# Side-chain replacements in a minibinder against Pdum

The starting design was a helical minibinder of 89 residues, modelled against a largely helical surface of the Pdum protein from Lactobacillaceae.

Target sequence, possibly one domain of the protein: MDHLIEQVLTKIRQREHQSFEVDYLDKTLPPDDQVFTDFANVSINNVTINLLIDLYRVDTANDWVHWLLQGISFQVNFTFNISQYMVNFIPKKMLLNWPVKFVVDKGRPVVTFNRKTVSRSDVAALPDKAVLVVTTAQHLTTEATEVSRLKQITIQIRTDEDCIWQK

Starting design: NKLSKEEKKEEFKEFVDFMEKLLEEAKKGKDGEEGLRMLFLIFQFLVKMYKDFDEEEKKLLKKLKKKMKEVAKGMGDDFFASMFEMVFN

Computed backbone of the complex, before any changes:
Amino acid sequence: MDHLIEQVLTKIRQREHQSFEVDYLDKTLPPDDQVFTDFANVSINNVTINLLIDLYRVDTANDWVHWLLQGISFQVNFTFNISQYMVNFIPKKMLLNWPVKFVVDKGRPVVTFNRKTVSRSDVAALPDKAVLVVTTAQHLTTEATEVSRLKQITIQIRTDEDCIWQK
Amino acid sequence: NKLSKEEKKEEFKEFVDFMEKLLEEAKKGKDGEEGLRMLFLIFQFLVKMYKDFDEEEKKLLKKLKKKMKEVAKGMGDDFFASMFEMVFN
């Protein structure tokens, strides 16, 4: 009992600080799923709108979607590197609830809140230079706006809560 | 390969019993979701690391997987629990 458990736990601990980076390319195969036992941290570059659509719809006919879901089941910490103009196309529920991180511009995290009012303490907890997505139904307090300026946080206003492909 | 076939099979059964006991504790505890996530991770690693399961061992794994799915449904509305149901078969 202790021998088998210890072998599994040792492997889990060994991968914890290991990182793997891969470029997404449409119509290619994802890396071998051995990645998920060797690396707890996986960054994916060149993520496209079409990949996000397939992922949000859980379209496992896309081999990359199937691979990503397997990685999530291994509790891999995924980071999606996206272009700045994709920020408003990410479903808000994906930003809020999915166990993936989105970054732009060499590591500026994309974040949002599910509260009507975004407070000073909310913004103060964000990393400097983050991209904060808000909808027209939300607002920042005066103090939150000032803290965002001090932290160089970009306020990205979303005019459409739901993307046209979101259901 | 120093353990006999029967000794490896017994170690596996003890592992499954251990996992089931931890699963029952996760159902009772206030940090049960975190415990369940760790149990799922241990299960996923076991399945990936050890590929030569006989039919009895496969049956035990299926039974354990089913119990883990039922406990996940009872712990509330977490994205991990929902994704587990979609991916974990």
């Amino acid at each position: 009992m202790d021998h088998l458990i210890e072998q599994v736990l040792t492997k889990i601990r060994q991968r914890e600080h290991q990182s793997f980076e891969v470029d997404y390319l449409d119509k290619t195969l994802p890396p071998d799923d051995q990645v998920f036992t060797d690396f707890a941290n996986v960054s994916i570059n060149n993520v496209t709108i079409n990949l996000l659509i397939d992922l949000y719809r859980v379209d496992t006919a896309n081999d990359w979607v199937h691979w990503l879901l397997q990685g999530i089941s291994f509790q891999v910490n995924f980071t999606f590197n996206i272009s700045q103009y994709m920020v408003n196309f990410i479903p808000k529920k994906m930003l809020l609830n999915w166990p993936v991180k989105f970054v732009v511009d060499k590591g500026r995290p994309v974040v949002t809140f599910n509260r009507k009012t975004v407070s000073r303490s909310d913004v103060a907890a964000l990393p400097d230079k983050a991209v904060l997505v808000v909808t027209t139904a939300q607002h920042l307090t005066t103090e939150a706006t000032e803290v965002s300026r001090l932290k160089q946080i970009t306020i990205q206003i979303r005019t459409d809560e739901d993307c046209i492909w979101q259901k | 390969n120093k353990l006999s076939k029967e000794e490896k099979k017994e170690e596996f059964k003890e592992f499954v019993d251990f996992m089931e006991k931890l699963l029952e504790e996760a159902k009772k505890g206030k940090d049960g979701e975190e415990g369940l996530r760790m149990l799922f991770l241990i299960f996923q690693f076991l399945v990936k690391m050890y590929k030569d399961f006989d039919e009895e061992e496969k049956k035990l794994l299926k039974k354990l997987k089913k119990k883990m799915k039922e406990v996940a449904k009872g712990m509330g509305d977490d994205f991990f629990a929902s994704m587990f149901e979609m991916v974990f078969n």

All structures and outcomes here were computed, and none was checked by experiment.

Binder helix 1 sat at the target's N-terminus, with E11, F15 and F18 around target L4 and I5. Helix 2 formed the centre: its L41 and F45 lay against target I12 and F74, and its K48 made a salt bridge with target D33. Helix 4 covered a hydrophobic patch including target L69, I72, W98 and P99. Every replacement below was made in the binder and compared with the working design, the best one up to that point.

## E14V + Q44N

Binder E14 had rested on target M1, while Q44 hydrogen-bonded to target S73 and touched F74. The pair was predicted to be neutral and was not kept. V14 made no lasting contact, and N44 bonded to the S73 backbone while staying against F74. The M1 contact seemed dispensable, and the shorter amide adequate.

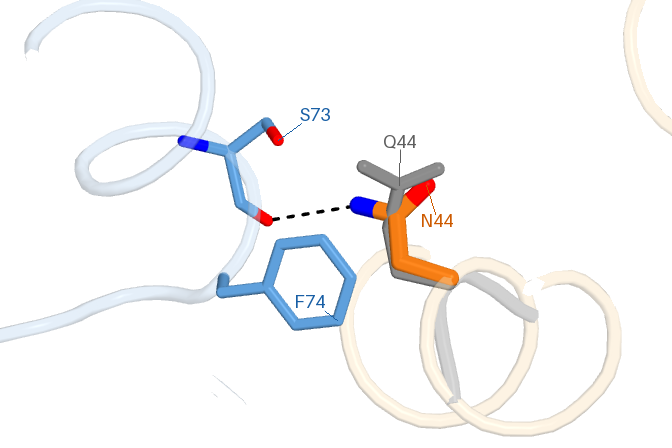
Q44N beside target S73 and F74, with the old side chain gray, the new one orange and target residues blue. Each close-up shows one of several predicted models, with close polar atoms joined by dashes; the description keeps to bonds found in a majority of the models.

## L41R + K48N

Binder L41 had lain against target I12, F74 and Q75, and K48 against target D33 and T37. This variant was expected to be a weaker binder. R41 gained a hydrogen bond to Q75 but left F74 and approached target R15, while N48 lost the salt bridge. Placing a positive charge on a hydrophobic patch beside another arginine was a plausible cost, though the replacements were not separated.

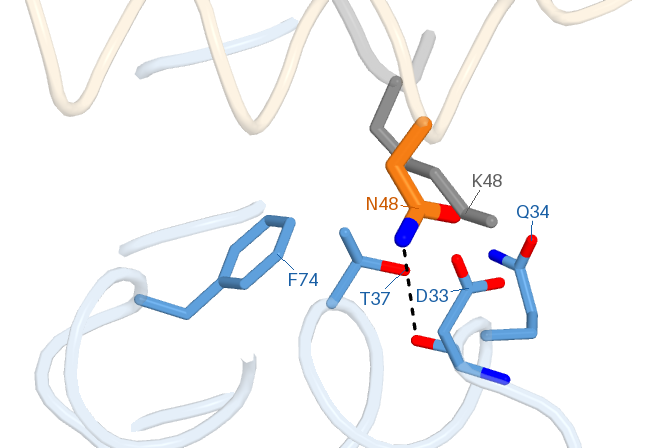
K48N with target D33, Q34, T37 and F74.

## Q44M + M83V

Binder Q44 had bonded to target S73, and M83 had covered target L69 and I72. The prediction was essentially unchanged, so the starting design stayed. M44 touched target S73 and F74 without the hydrogen bond, and V83 kept its neighbours and added S73. Nonpolar contact could apparently stand in for the bond at position 44.

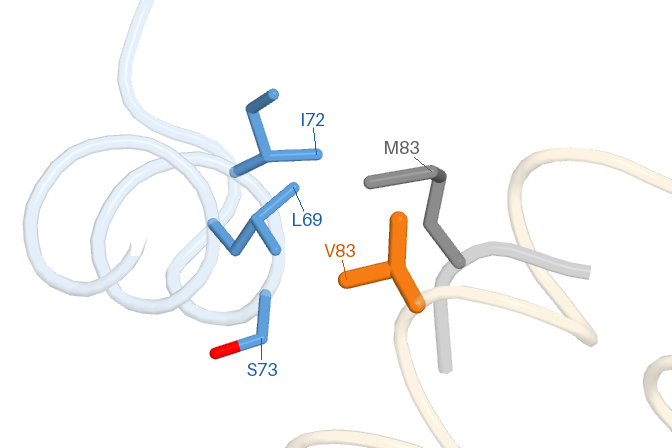
M83V with target L69, I72 and S73.

## F18W + F45I

Binder F18 had touched target M1 and I5, while F45 spanned target K11, I12, R15, T37 and F74. Together the replacements were predicted to stabilize the complex, and both entered the working design. W18 exchanged target M1 for L9, and I45 exchanged target R15 for V8. Both shifts favored the hydrophobic face of the target's first helix, which may explain the gain.

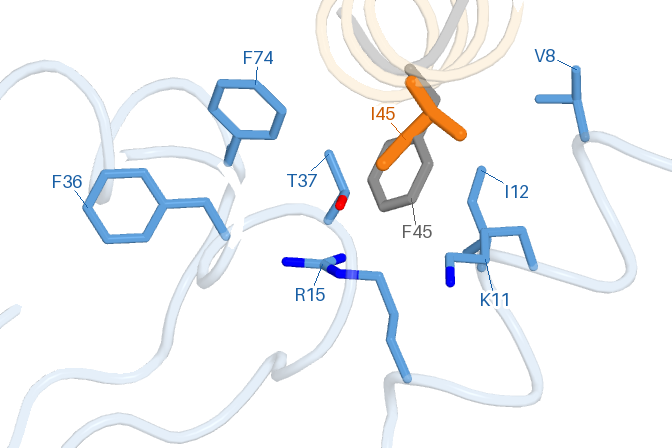
F45I among target V8, K11, I12, R15, T37 and F74.

## F12L + E14S + F15L + R37K

Binder F12 had grazed target L4, E14 sat near target D2, F15 covered target L4, I5 and V8, and the R37 backbone bonded to target Q75. The combination was predicted to be neutral and was set aside. L12 settled on L4, L15 kept only I5, S14 had no steady partner, and K37 leaned on Q75. Better packing at position 12 and relief of the repulsion from D2 may have offset the losses.

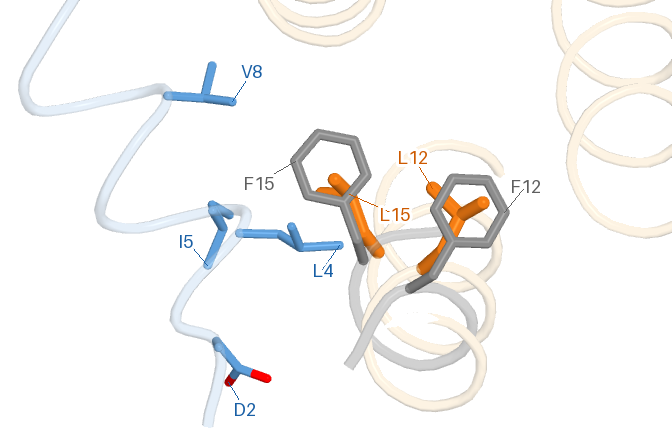
F15L and F12L with target D2, L4, I5 and V8.

## E11K + E14M

Both binder glutamates had been close to the like charge of target D2, and E11 also bonded to the backbone of target H3 and L4. Replacing them was predicted to be strongly deleterious. Neither new residue held a steady contact. Since position 14 had tolerated valine and serine, E11 was the likelier loss: a carboxylate can accept hydrogen bonds from exposed backbone amides at the start of a helix, which lysine cannot.

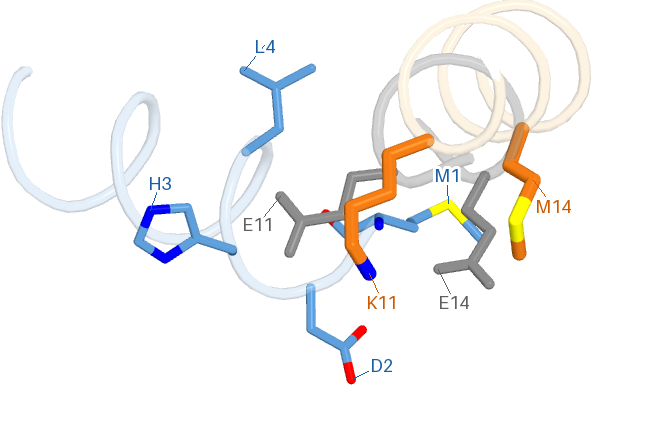
E11K and E14M beside target M1, D2, H3 and L4.

## Y50V + M83V

Binder Y50 had touched target L4 and hydrogen-bonded to Q7, while M83 rested on target I72. The variant was expected to be a stronger binder and became the working design. V50 only brushed L4, and V83 met target L69 and S73. Binder E11 and E14 also left target D2 and bonded to the M1 backbone, perhaps easing repulsion. M83V had earlier been part of a neutral pair, so it could not be credited alone.

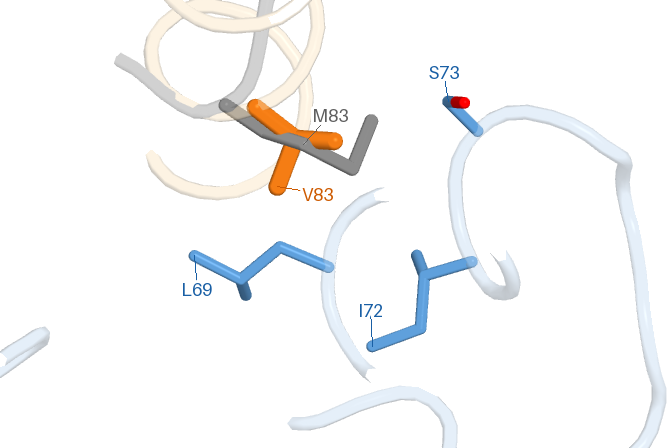
M83V against target L69, I72 and S73.

## E14D + L46H + K48R + F84N

Binder E14 had bonded to target M1, L46 covered target L4 and V8, K48 paired with target D33, and F84 lay on target S73. These replacements were predicted to destabilize the complex severely. R48 preserved the salt bridge, but D14 lost its hydrogen bond, H46 lost V8, and N84 scarcely reached S73. Putting polar groups at two hydrophobic positions was the probable cause.

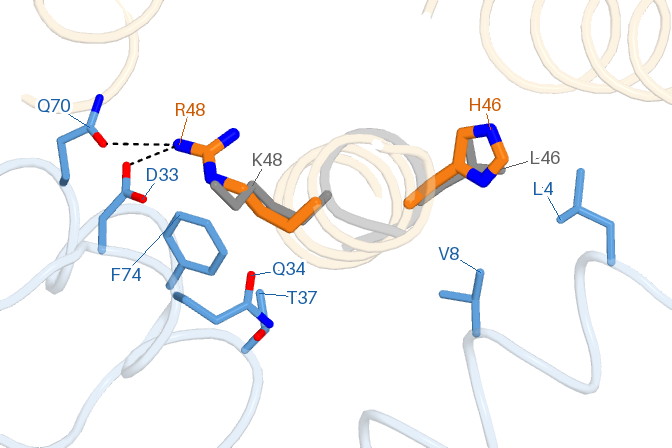
K48R and L46H with target L4, V8, D33, T37 and F74.

## L41S + Q44L

Binder L41 had contacted target I12, R15 and F74, while Q44 bonded to the side chain and backbone of target S73. A much weaker binder was predicted. S41 no longer reached I12 or R15, and L44 stayed on S73 and F74 without hydrogen bonds. Because methionine had been tolerated at 44, shrinking L41 seemed the larger problem.

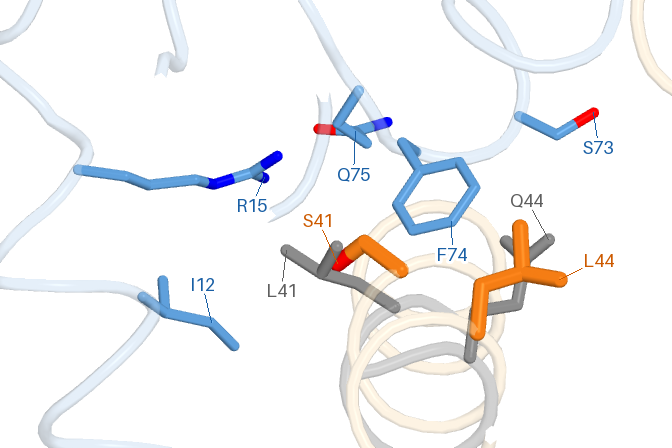
L41S and Q44L with target I12, R15, S73, F74 and Q75.

## E11L + F84T

Binder E11 had bonded to the backbone of target M1, H3 and L4, and F84 had touched target S73. The pair was predicted to be deleterious. L11 merely skimmed M1, and T84 had no stable contact. The result fitted a need for a hydrogen-bond acceptor at 11, although losing the ring at 84 could also have contributed.

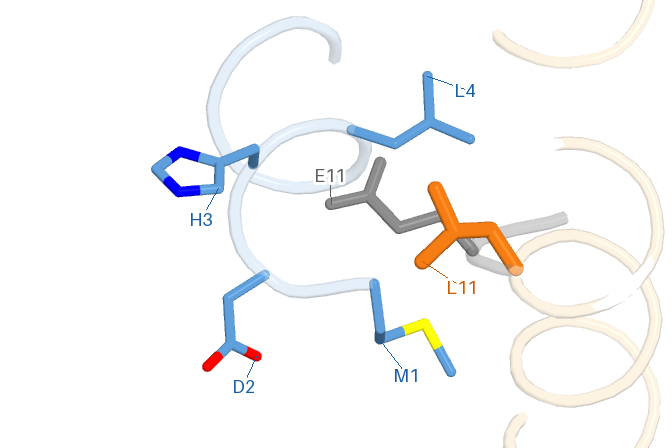
E11L near target M1, D2, H3 and L4.

## F15L + R37A + I42L + F80Y

Binder F15 had touched target I5, the R37 backbone bonded to target Q75, I42 lay on target V8 and L9, and F80 met target I72 and P99. This variant was expected to bind far more weakly. L15, A37 and Y80 retained those partners, whereas L42 moved to target I12. Its departure from V8 and L9 may have mattered, but the contacts did not readily explain so large a drop.

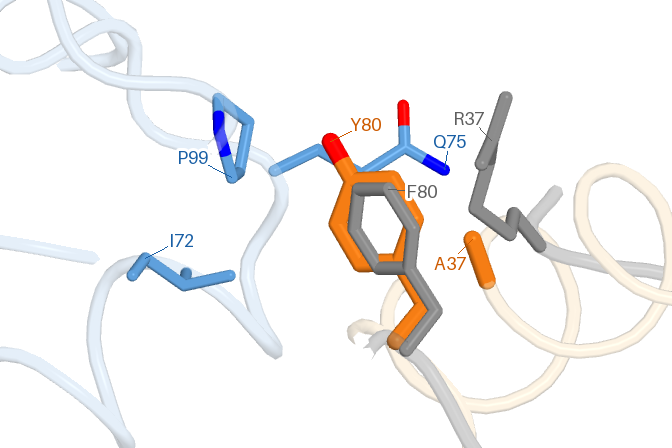
F80Y and R37A with target I72, Q75 and P99.

## L41G + M49L

Binder L41 had covered target I12, R15 and F74, and M49 had stretched across target Q7, V8 and K11. The change was predicted to destabilize the complex. G41 made only a backbone hydrogen bond with target S73, and L49 kept only V8. Lost side-chain packing was the likely cost, in line with the other replacements of L41.

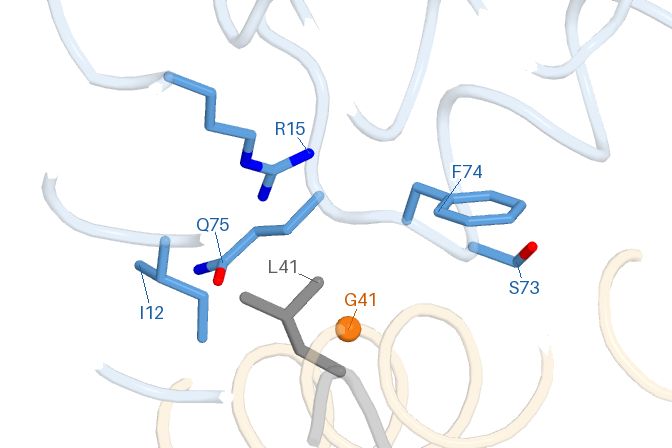
L41G with target I12, R15, S73, F74 and Q75.

## F40V + I42R + L46M + M86V

Binder F40 had lacked a steady contact, I42 touched target V8 and L9, L46 touched target L4 and V8, and M86 touched target L69. The set was predicted to be beneficial and was carried into the working design. V40 reached target S73, V86 added target T60, and R42 and M46 kept their predecessors' partners, the arginine presumably through its aliphatic stem. Binder F15 and W18 also gained contacts on the target's first helix. Broader packing probably helped, though no single replacement was isolated.

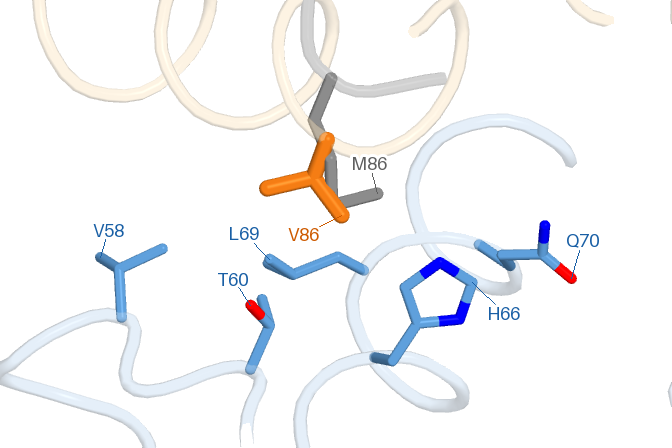
M86V among target V58, T60, H66, L69 and Q70.

## V40E + M46E + V86H + V87H

Binder V40 had touched target S73, and M46 target L4 and V8. Binder V86 and V87 together covered target T60, L69, Q70 and S73. The predicted effect was strongly deleterious. The binder could not be placed reliably, so no new contacts could be read. Charged or polar groups at these packing positions probably disrupted the hydrophobic face.

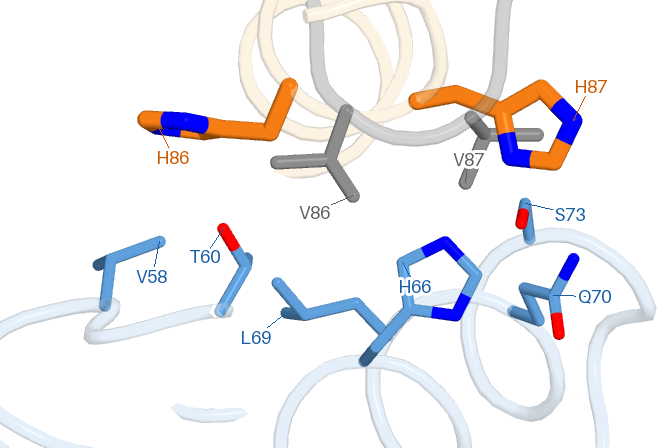
V87H and V86H with target T60, H66, L69, Q70 and S73.

## E34R + K48A

Binder E34 had hardly reached target Q75, while K48 formed the salt bridge with target D33 and touched T37 and F74. The variant was predicted to be neutral and was not adopted. R34 had no persistent partner, and A48 kept only T37. The salt bridge thus appeared to add little, pointing to L41R as the likelier liability in L41R + K48N.

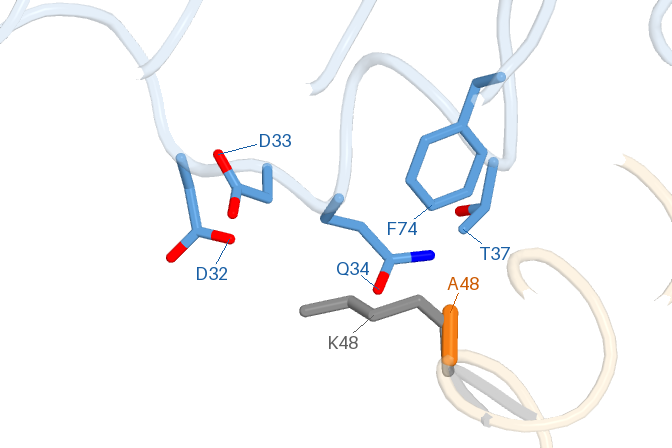
K48A with target D32, D33, Q34, T37 and F74.

## The final design and what the target favors

The best design carried F18W + F40V + I42R + F45I + L46M + Y50V + M83V + M86V. Its interface was modelled with confidence, and it was expected to be a much stronger binder than the starting design.

Final design: NKLSKEEKKEEFKEFVDWMEKLLEEAKKGKDGEEGLRMLVLRFQIMVKMVKDFDEEEKKLLKKLKKKMKEVAKGMGDDFFASVFEVVFN

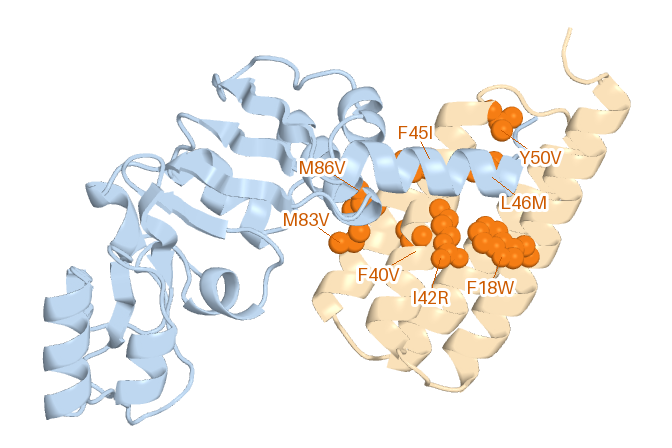
The final complex, with the target pale blue, the binder pale orange and side chains that differ from the start as orange spheres.

The predictions favored broad hydrophobic coverage of target L4, I5, V8, L9, I12 and F74. Leucine at binder position 41 appeared central, supported by W18, I45, M46 and M49, and by a side chain at 42 that stayed on target V8 and L9, as isoleucine and arginine did. Compact valines at binder 40, 83, 86 and 87 suited the surface around target L69 and S73, and F84 seemed worth retaining. The best-supported polar feature was binder E11, accepting hydrogen bonds from the target's N-terminal backbone.

Binder positions 14, 44 and 48 looked more permissive, each having lost a contact in a neutral variant. Since replacements always came in groups, these assignments remained inferences. The predictions argued against removing the carboxylate at 11, putting a small or positively charged residue at 41, and introducing polar side chains at 46 or across 84, 86 and 87.